# A nanobody against a DeoR-like sensor domain

The target is a DeoR-like transcriptional repressor C-terminal sensor domain from Enterobacteriaceae: MKRSIAQAAVELVKPGHRIILDSGTTTFEIARMLRQHTDVIAMTNGMNVANALLEAEGVELLMTGGHLRRQSQSFYGDRAEQSLQNYHFDLLFLGVDAIDLDRGEYA

The starting binder is a nanobody: QVQLVESGGGLVQAGGSLRLSCAASGITYPIWFMAWYRQDPGKQRALVARIFSNGDIKYDDSVKGRFTISRDNAKNTVHLQMNSLKPEDTAVYYCNAVTLGTLSLYWGQGTQVTVSS

In silico complex, binder last:
């Protein structure tokens, strides 16, 4: 079977999940594939990822805020750090990697 | 540049102990969490232990009571004290860190742990 990294990653996302998406190109493709998902909360530090999720009505979009790095179109700094603290997340999609915080798996 | 360097691996007899250390250098943003994973041949990396900057810790059930993870936030260093080692603990152990600000993910190159009976 020849499926993309993004497609394999999207199959991990289930209703009730709270996920993190960074600002990379693989993560952007994951965001584009979430348009059919429901009952998902997604937090991102990437403007490109946020834009891809505008039409994903079943995904609650949260942005970290902070200071914008124009080159990467991603946010950083104290506010971005604070928005991630003290929240539970189920899945982290960081670049080409997927981390399941509930089950300890790496993909 | 960012580097995670593991140390403390090696060969030890069953029932023995090892202390793994991982030092992160070149990281200018706060680290959200650090973790140890292990990899058996032909399998995915599996979590051994994770410690968050707020002190929350998660262990895999197979190591609870035998392994202790600890973190020196000031030095960006994580340790894994491995006691009562068993032959099934034999694996390559990898250090992992994720930064809070930029959500950057880093891996070390791994250190071999071999437990002989």
């Amino acid at each position: 079977m020849k499926r993309s990294i993004a497609q394999a990653a999207v199959e991990l996302v289930k209703p009730g999940h709270r996920i993190i998406l960074d600002s990379g190109t693989t993560t952007f493709e994951i965001a584009r594939m979430l348009r059919q998902h429901t009952d998902v909360i997604a937090m991102t530090n990437g403007m490109n990822v946020a834009n891809a999720l505008l039409e994903a009505e079943g995904v609650e979009l949260l942005m970290t805020g902070g200071h914008l790095r124009r080159q990467s179109q991603s946010f950083y700094g104290d506010r971005a750090e604070q928005s991630l603290q003290n929240y539970h997340f189920d899945l982290l999609f960081l670049g080409v990697d997927a981390i399941d915080l509930d089950r300890g798996e790496y993909a | 540049q960012v580097q995670l360097v593991e140390s403390g691996g090696g060969l030890v007899q069953a029932g023995g102990s090892l202390r793994l250390s991982c030092a992160a250098s070149g990281i200018t943003y706060p680290i959200w969490f650090m973790a140890w994973y292990r990899q058996d041949p032909g399998k995915q990396r599996a979590l051994v232990a994770r410690i968050f900057s707020n002190g929350d810790i998660k262990y895999d059930d197979s190591v609870k009571g035998r392994f202790t993870i600890s973190r020196d936030n000031a030095k960006n260093t994580v340790h894994l004290q491995m006691n009562s080692l068993k032959p099934e603990d034999t694996a390559v152990y990898y250090c992992n860190a994720v930064t809070l600000g930029t959500l950057s993910l880093y891996w070390g190159q791994g250190t071999q742990v071999t437990v002989s009976s």

The site spans a hydrophobic strand surface (target Ile20, Leu92, Leu94, Ile99), a helix (Glu81, Leu84) and a loop (Leu101 to Tyr106). Numbering runs sequentially along each chain, not by an antibody scheme. All structures and binding outcomes here are computed, and none has been measured. Each variant is compared with its parent, the best design so far.

## The CDR2 and CDR3 loops

How does N54D change binding? Predicted binding stays about the same, so the parent stands. Neither Asn nor Asp at this CDR2 position makes steady contact, although binder Leu103 now also touches target Asp22.

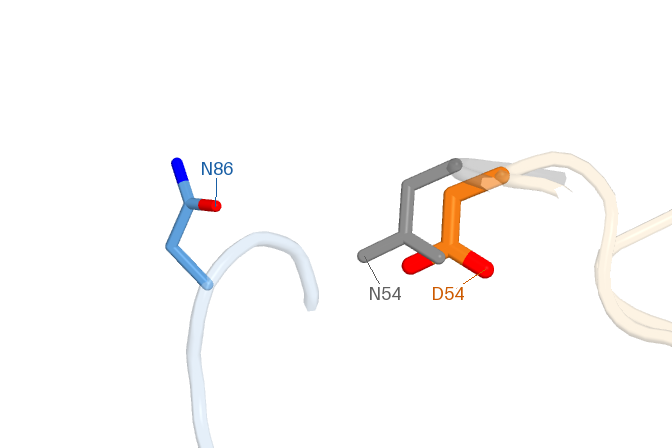
N54D near target Asn86, with the old side chain gray, the new one orange and target residues blue. Here and below, any dashes link polar atoms that lie close in one sampled model; the text goes by what most predictions agree on, which may be fewer bonds.

Does D56W strengthen the binder's hold? No, predicted binding weakens. Binder Asp56 in CDR2 has no steady partner, whereas Trp packs against target Arg103 and Tyr106. These added contacts do not explain the loss.

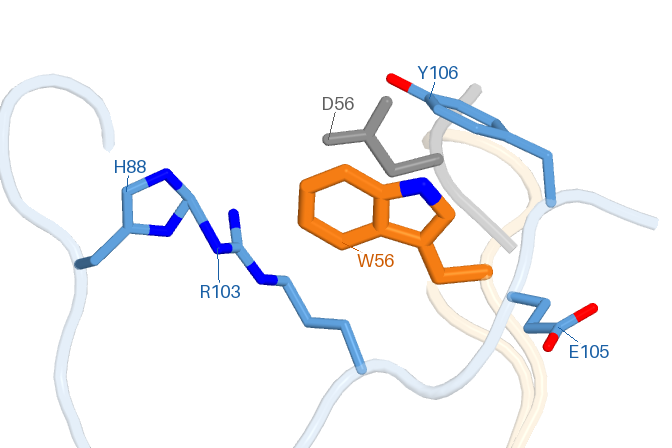
D56W with target His88, Arg103, Glu105 and Tyr106.

Does L103V tighten or loosen the modelled complex? It loosens it greatly, leaving no reliable pose. Binder Leu103 in CDR3 rests against target Ile20, Asn45 and Leu84, and the shorter Val probably cannot fill that pocket.

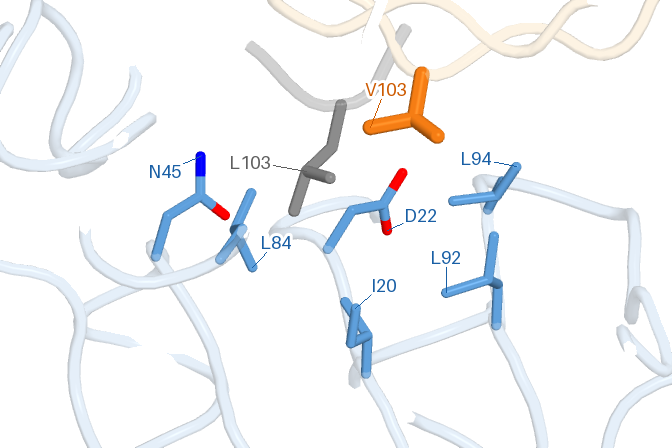
L103V with target Ile20, Asn45, Leu84 and nearby residues.

How does G101T compare with the parent? It is predicted to bind worse. Binder Gly101 only grazes the target, while Thr packs against target Tyr76 and Glu81 and hydrogen-bonds to the latter. Binder Trp107 gains a hydrogen bond too, but Leu103 loses target Ile20 and Asn45. A side chain here may push CDR3 out of its seat.

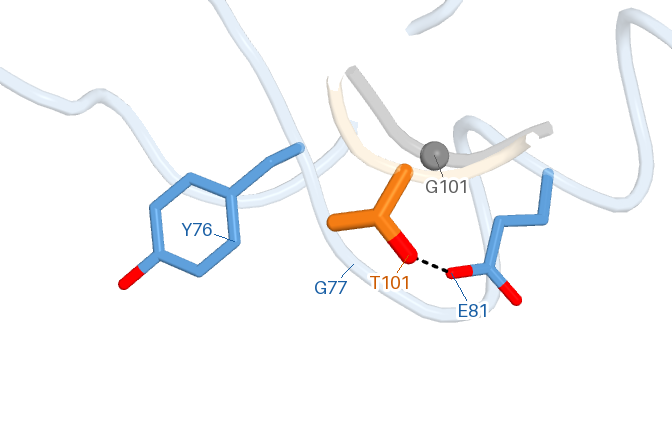
G101T with target Tyr76, Gly77 and Glu81.

## The hydrophobic face

Is F33Y+F52L+L100V+L103V beneficial, detrimental or neutral? The prediction is strongly detrimental, with no trustworthy pose. In the parent, binder Phe33 meets target Leu92, Phe52 brushes target Leu101, and Leu100 lies along the target helix. L103V does comparable damage alone, so the other changes cannot be judged here.

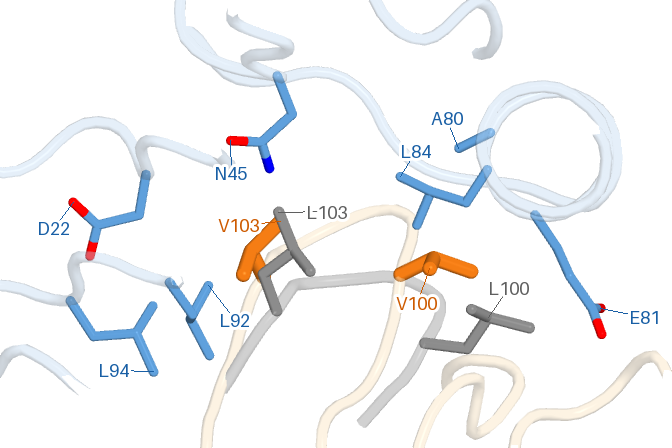
L103V and L100V with target Asn45, Glu81, Leu84 and nearby residues.

Does G101I+L103V gain or lose affinity? It loses a great deal of predicted affinity and has no dependable pose. Ile may crowd the space beside binder Gly101, but shortening Leu103 could account for the whole result.

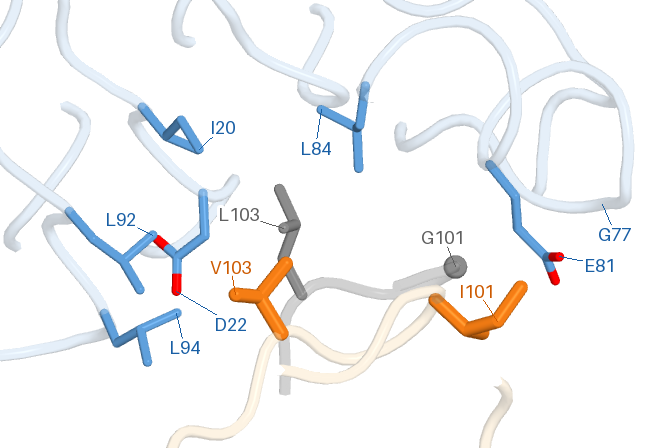
L103V and G101I with target Ile20, Gly77, Glu81, Leu84 and nearby residues.

What does W32M+K58R do to binding? It severely erodes predicted binding, and the pose becomes uncertain. Binder Trp32 in CDR1 covers target Ile20, Phe89 and Leu92, while Lys58 in CDR2 only skims the target loop. Losing the broad ring is the likelier cause, though neither change is tested alone.

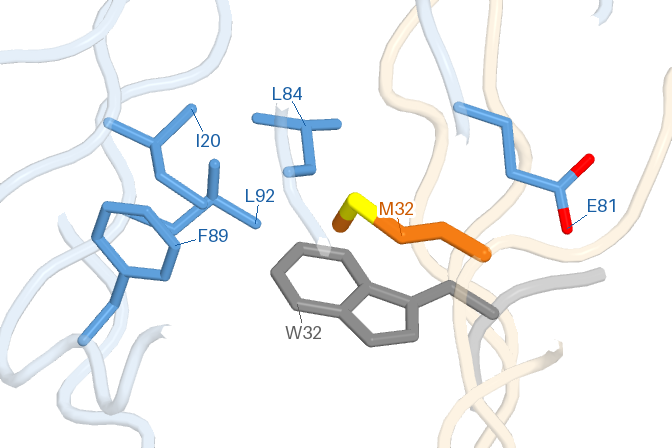
W32M with target Ile20, Phe89, Leu92 and nearby residues.

Does L103I strengthen the hold? No, predicted binding falls sharply, without a convincing pose. Ile matches Leu in size but, like Val, branches next to the backbone. The pocket at target Ile20, Asn45 and Leu84 apparently selects for shape as well as hydrophobicity.

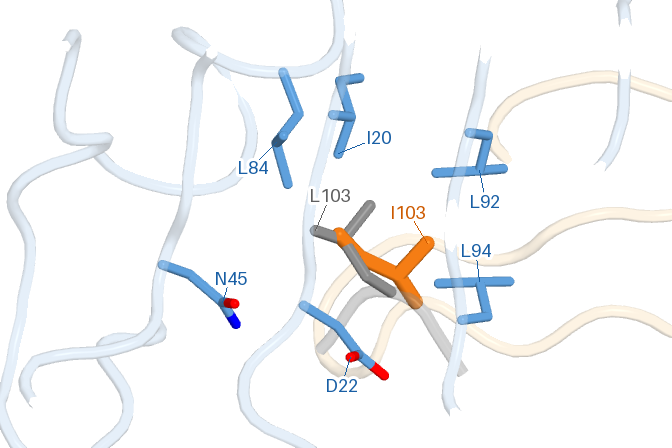
L103I with target Ile20, Asn45, Leu84 and nearby residues.

Does Y29F+R50E+V98T+L105H tighten the modelled complex or loosen it? It loosens it greatly, and no pose is reliable. Binder Tyr29 loses the hydroxyl available to bond with target Arg69, and Arg50, beside target Leu101, reverses charge. Binder Val98 and Leu105, both on target Leu94, become more polar. Any of these could contribute.

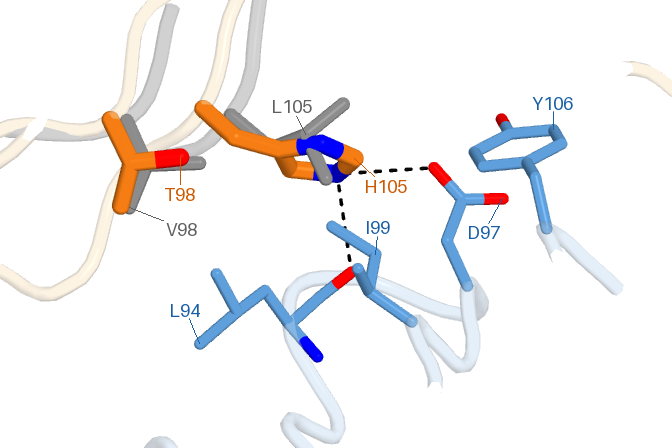
L105H and V98T with target Leu94, Asp97, Ile99 and Tyr106.

How does W32F+K58D+T102Y+L103F fare against the parent? It is predicted to bind far worse, with no settled pose. Binder Lys58 and Thr102 are marginal contacts, whereas Trp32 and Leu103 share target Ile20. Shrinking one and enlarging the other may spoil that fit, though the causes cannot be separated.

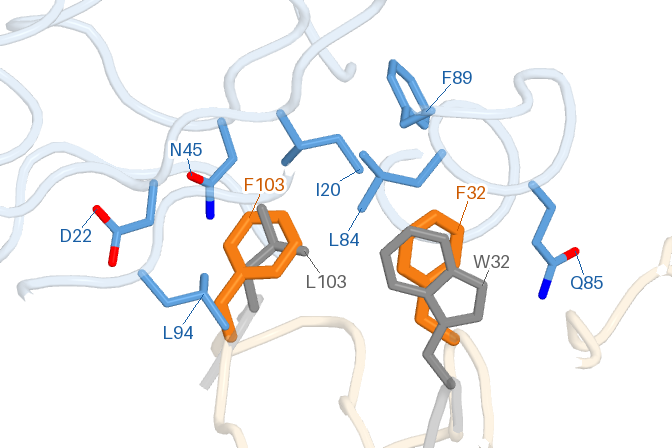
L103F and W32F with target Ile20, Leu84, Phe89 and nearby residues.

Is F33Y helpful, harmful or neutral on its own? It is very harmful in the prediction, which finds no secure pose. Binder Phe33 in CDR1 packs against target Leu92, and the added hydroxyl probably lacks room or a polar partner there.

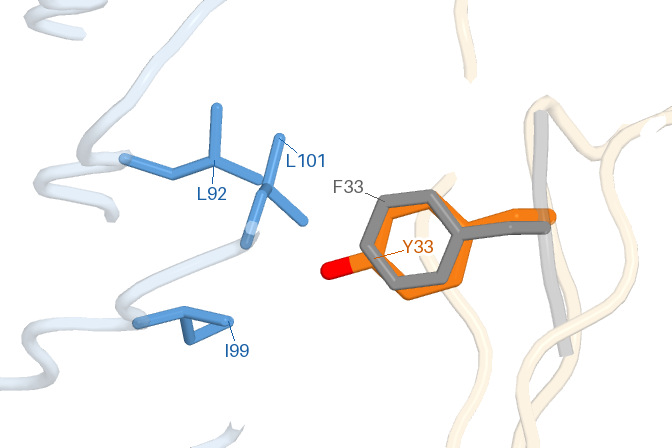
F33Y with target Leu92, Ile99 and Leu101.

## The target loop and its surroundings

Does P30S+N54D+D56W+S104R gain or lose affinity? It gains predicted affinity and becomes the parent. The pose shifts. Binder Ser30 hydrogen-bonds to target Glu81, where Pro only packed. Binder Asp54 and Trp56, in place of uninvolved residues, both engage target Arg103, by a salt bridge and by packing respectively. Binder position 104 still has no steady partner.

Elsewhere, binder Trp32 reaches target Leu101 and Phe33 reaches Ile99, while binder Leu47, Arg50 and Leu105 lose contacts. Since neither N54D nor D56W helps alone, their value may depend on the new pose, or the gain may come from the other changes.

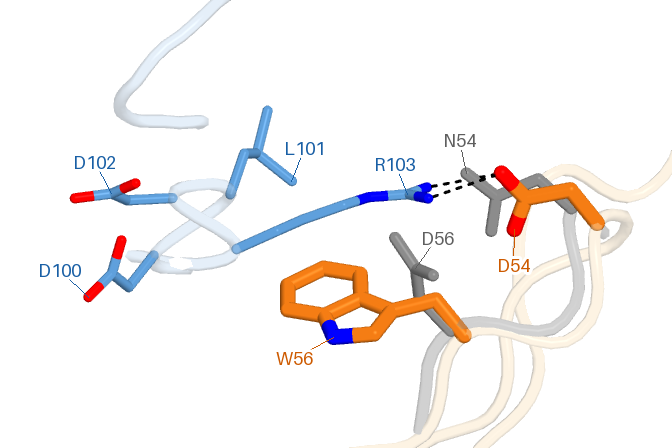
D56W and N54D with target Asp100 to Arg103, the old binder laid onto the new pose.

How does S30A+L105F affect binding? It greatly erodes predicted binding, leaving the pose in doubt. Ala lacks the hydroxyl that binder Ser30 offers target Glu81, and Phe may be too bulky where binder Leu105 meets target Leu94. Either could be responsible.

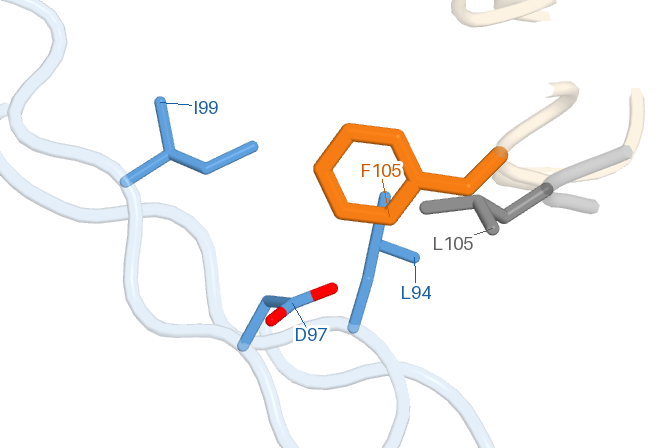
L105F with target Leu94, Asp97 and Ile99.

Does W56D+L105R give a firmer hold? No, predicted binding weakens. Binder Asp56 keeps Trp's contact with target Arg103 and adds a salt bridge. Binder Arg105 keeps target Leu94, touches Ile99 and pairs with Asp97. The new charge pairs may not repay the cost of shedding water and giving up hydrophobic side chains.

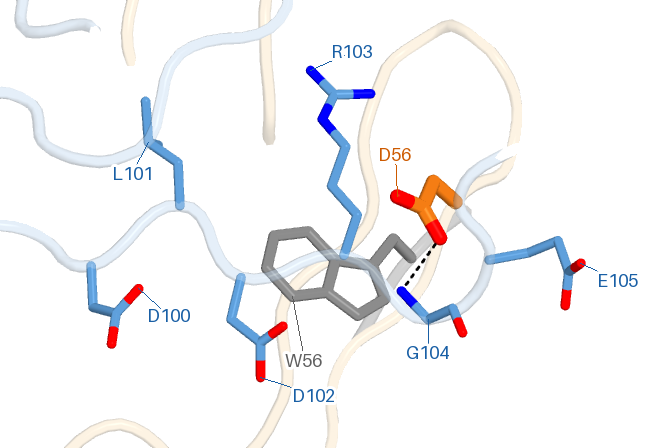
W56D with target Asp100 to Glu105.

Does R50G+F52M tighten or loosen the modelled complex? It tightens it, and both changes carry forward. Binder Arg50 only brushes target Ile99, and Gly has no steady contact. Met52 takes over from Phe against target Leu101. Binder Asp54 gains packing and a hydrogen bond with target Tyr106, while CDR1 trades contacts, with Trp32 gaining target Phe89 and Phe33 losing Leu92. Less bulk may let CDR2 settle, but neither change can claim the credit alone.

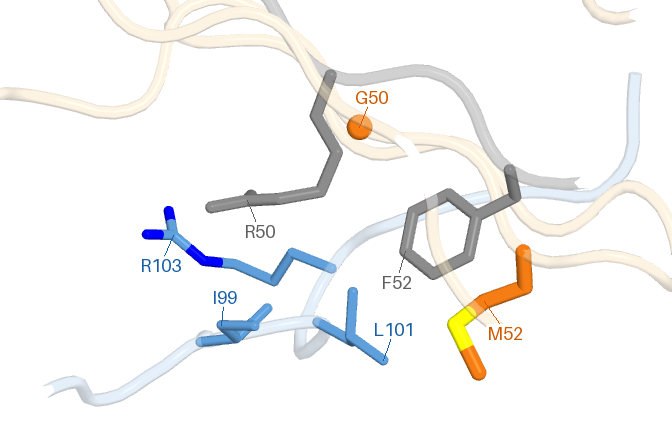
F52M and R50G with target Ile99, Leu101 and Arg103.

## CDR3 against the helix and strands

How does L100M compare with the parent? It is predicted to bind better and becomes the parent. At this CDR3 position, Met keeps Leu's contacts with target Glu81 and Leu84 and also reaches Gln85, while binder Trp32 gains target Leu84. The unbranched, flexible chain probably follows the helix more closely.

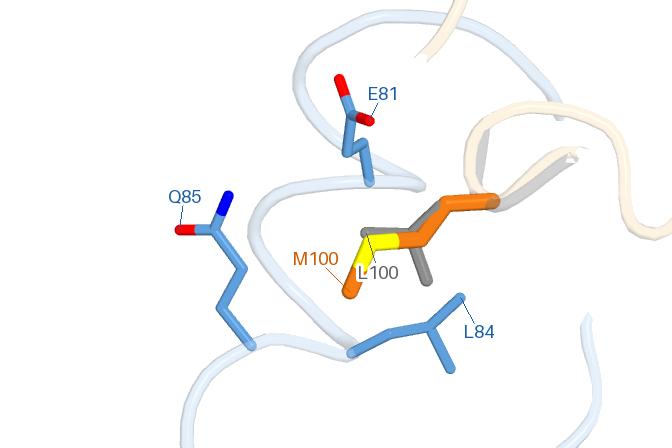
L100M with target Glu81, Leu84 and Gln85.

Is G55S+N96G+L103V+L105Y beneficial, detrimental or neutral? It is predicted to be strongly detrimental, so the parent stays. Binder Ser55 loses Gly's backbone hydrogen bond to target Ala107, and Gly96 gives up Asn's faint contact with target Ile99. Binder Val103 keeps target Asn45 but loses Ile20 and Leu84, while Tyr105 stays on target Leu94 and trades Asp97 for Ile99. Binder Phe33, Trp56 and Lys58 also lose loop contacts. The underfilled pocket fits the earlier L103V result, although the other changes may add to the loss.

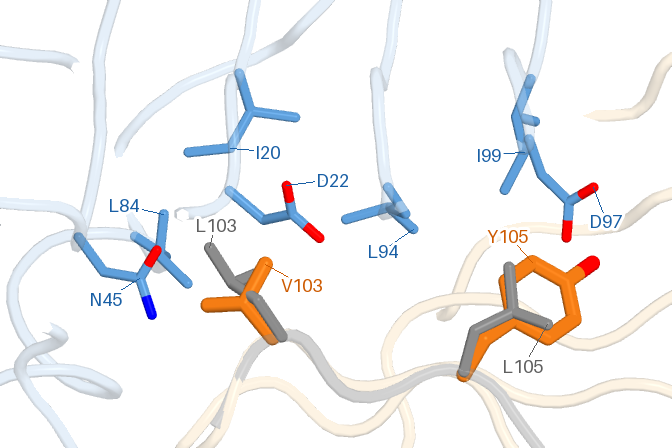
L103V and L105Y with target Ile20, Asn45, Leu84, Leu94, Ile99 and nearby residues.

## What this target wants

The best design carries P30S+R50G+F52M+N54D+D56W+L100M+S104R. It has a confidently modelled interface and is predicted to bind far better than the start.

Its sequence is: QVQLVESGGGLVQAGGSLRLSCAASGITYSIWFMAWYRQDPGKQRALVAGIMSDGWIKYDDSVKGRFTISRDNAKNTVHLQMNSLKPEDTAVYYCNAVTMGTLRLYWGQGTQVTVSS

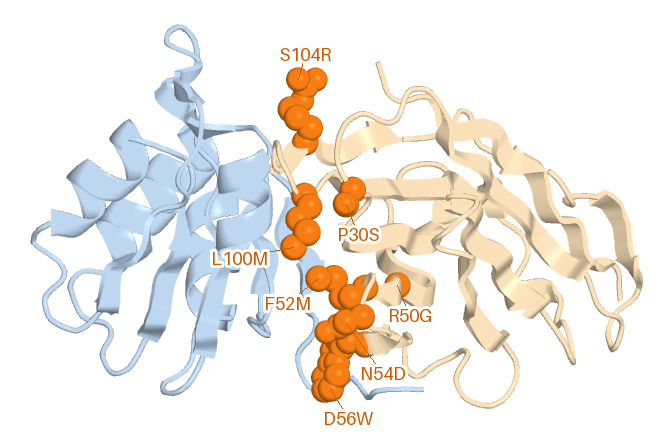
The final complex, with the target pale blue, the binder pale orange and side chains that differ from the start as orange spheres.

The predictions favor closely fitted hydrophobic side chains at the center. Single changes support binder Leu103 against target Ile20, Asn45 and Leu84, Phe33 against Ile99 and Leu101, and Met100 along the helix. They also support Gly101, whose backbone bonds to target Gly77. Binder Trp32 covers target Ile20, Leu84, Phe89 and Leu92, and binder Val98 and Leu105 cover target Leu94, though these three are varied only in combinations.

At the rim, the favored design pairs binder Ser30 with target Glu81, Asp54 with Tyr106 and Lys58 with Asp100. Binder Met52 and Trp56 pack against the target loop, and Gly55 and Ile57 bond to its end through their backbones. These features are supported as a set.

The predictions argue against Val or Ile at binder position 103, Tyr at 33 and a branched side chain at 101. An extra contact or salt bridge is not enough to make a change worthwhile, especially if it disturbs the hydrophobic fit.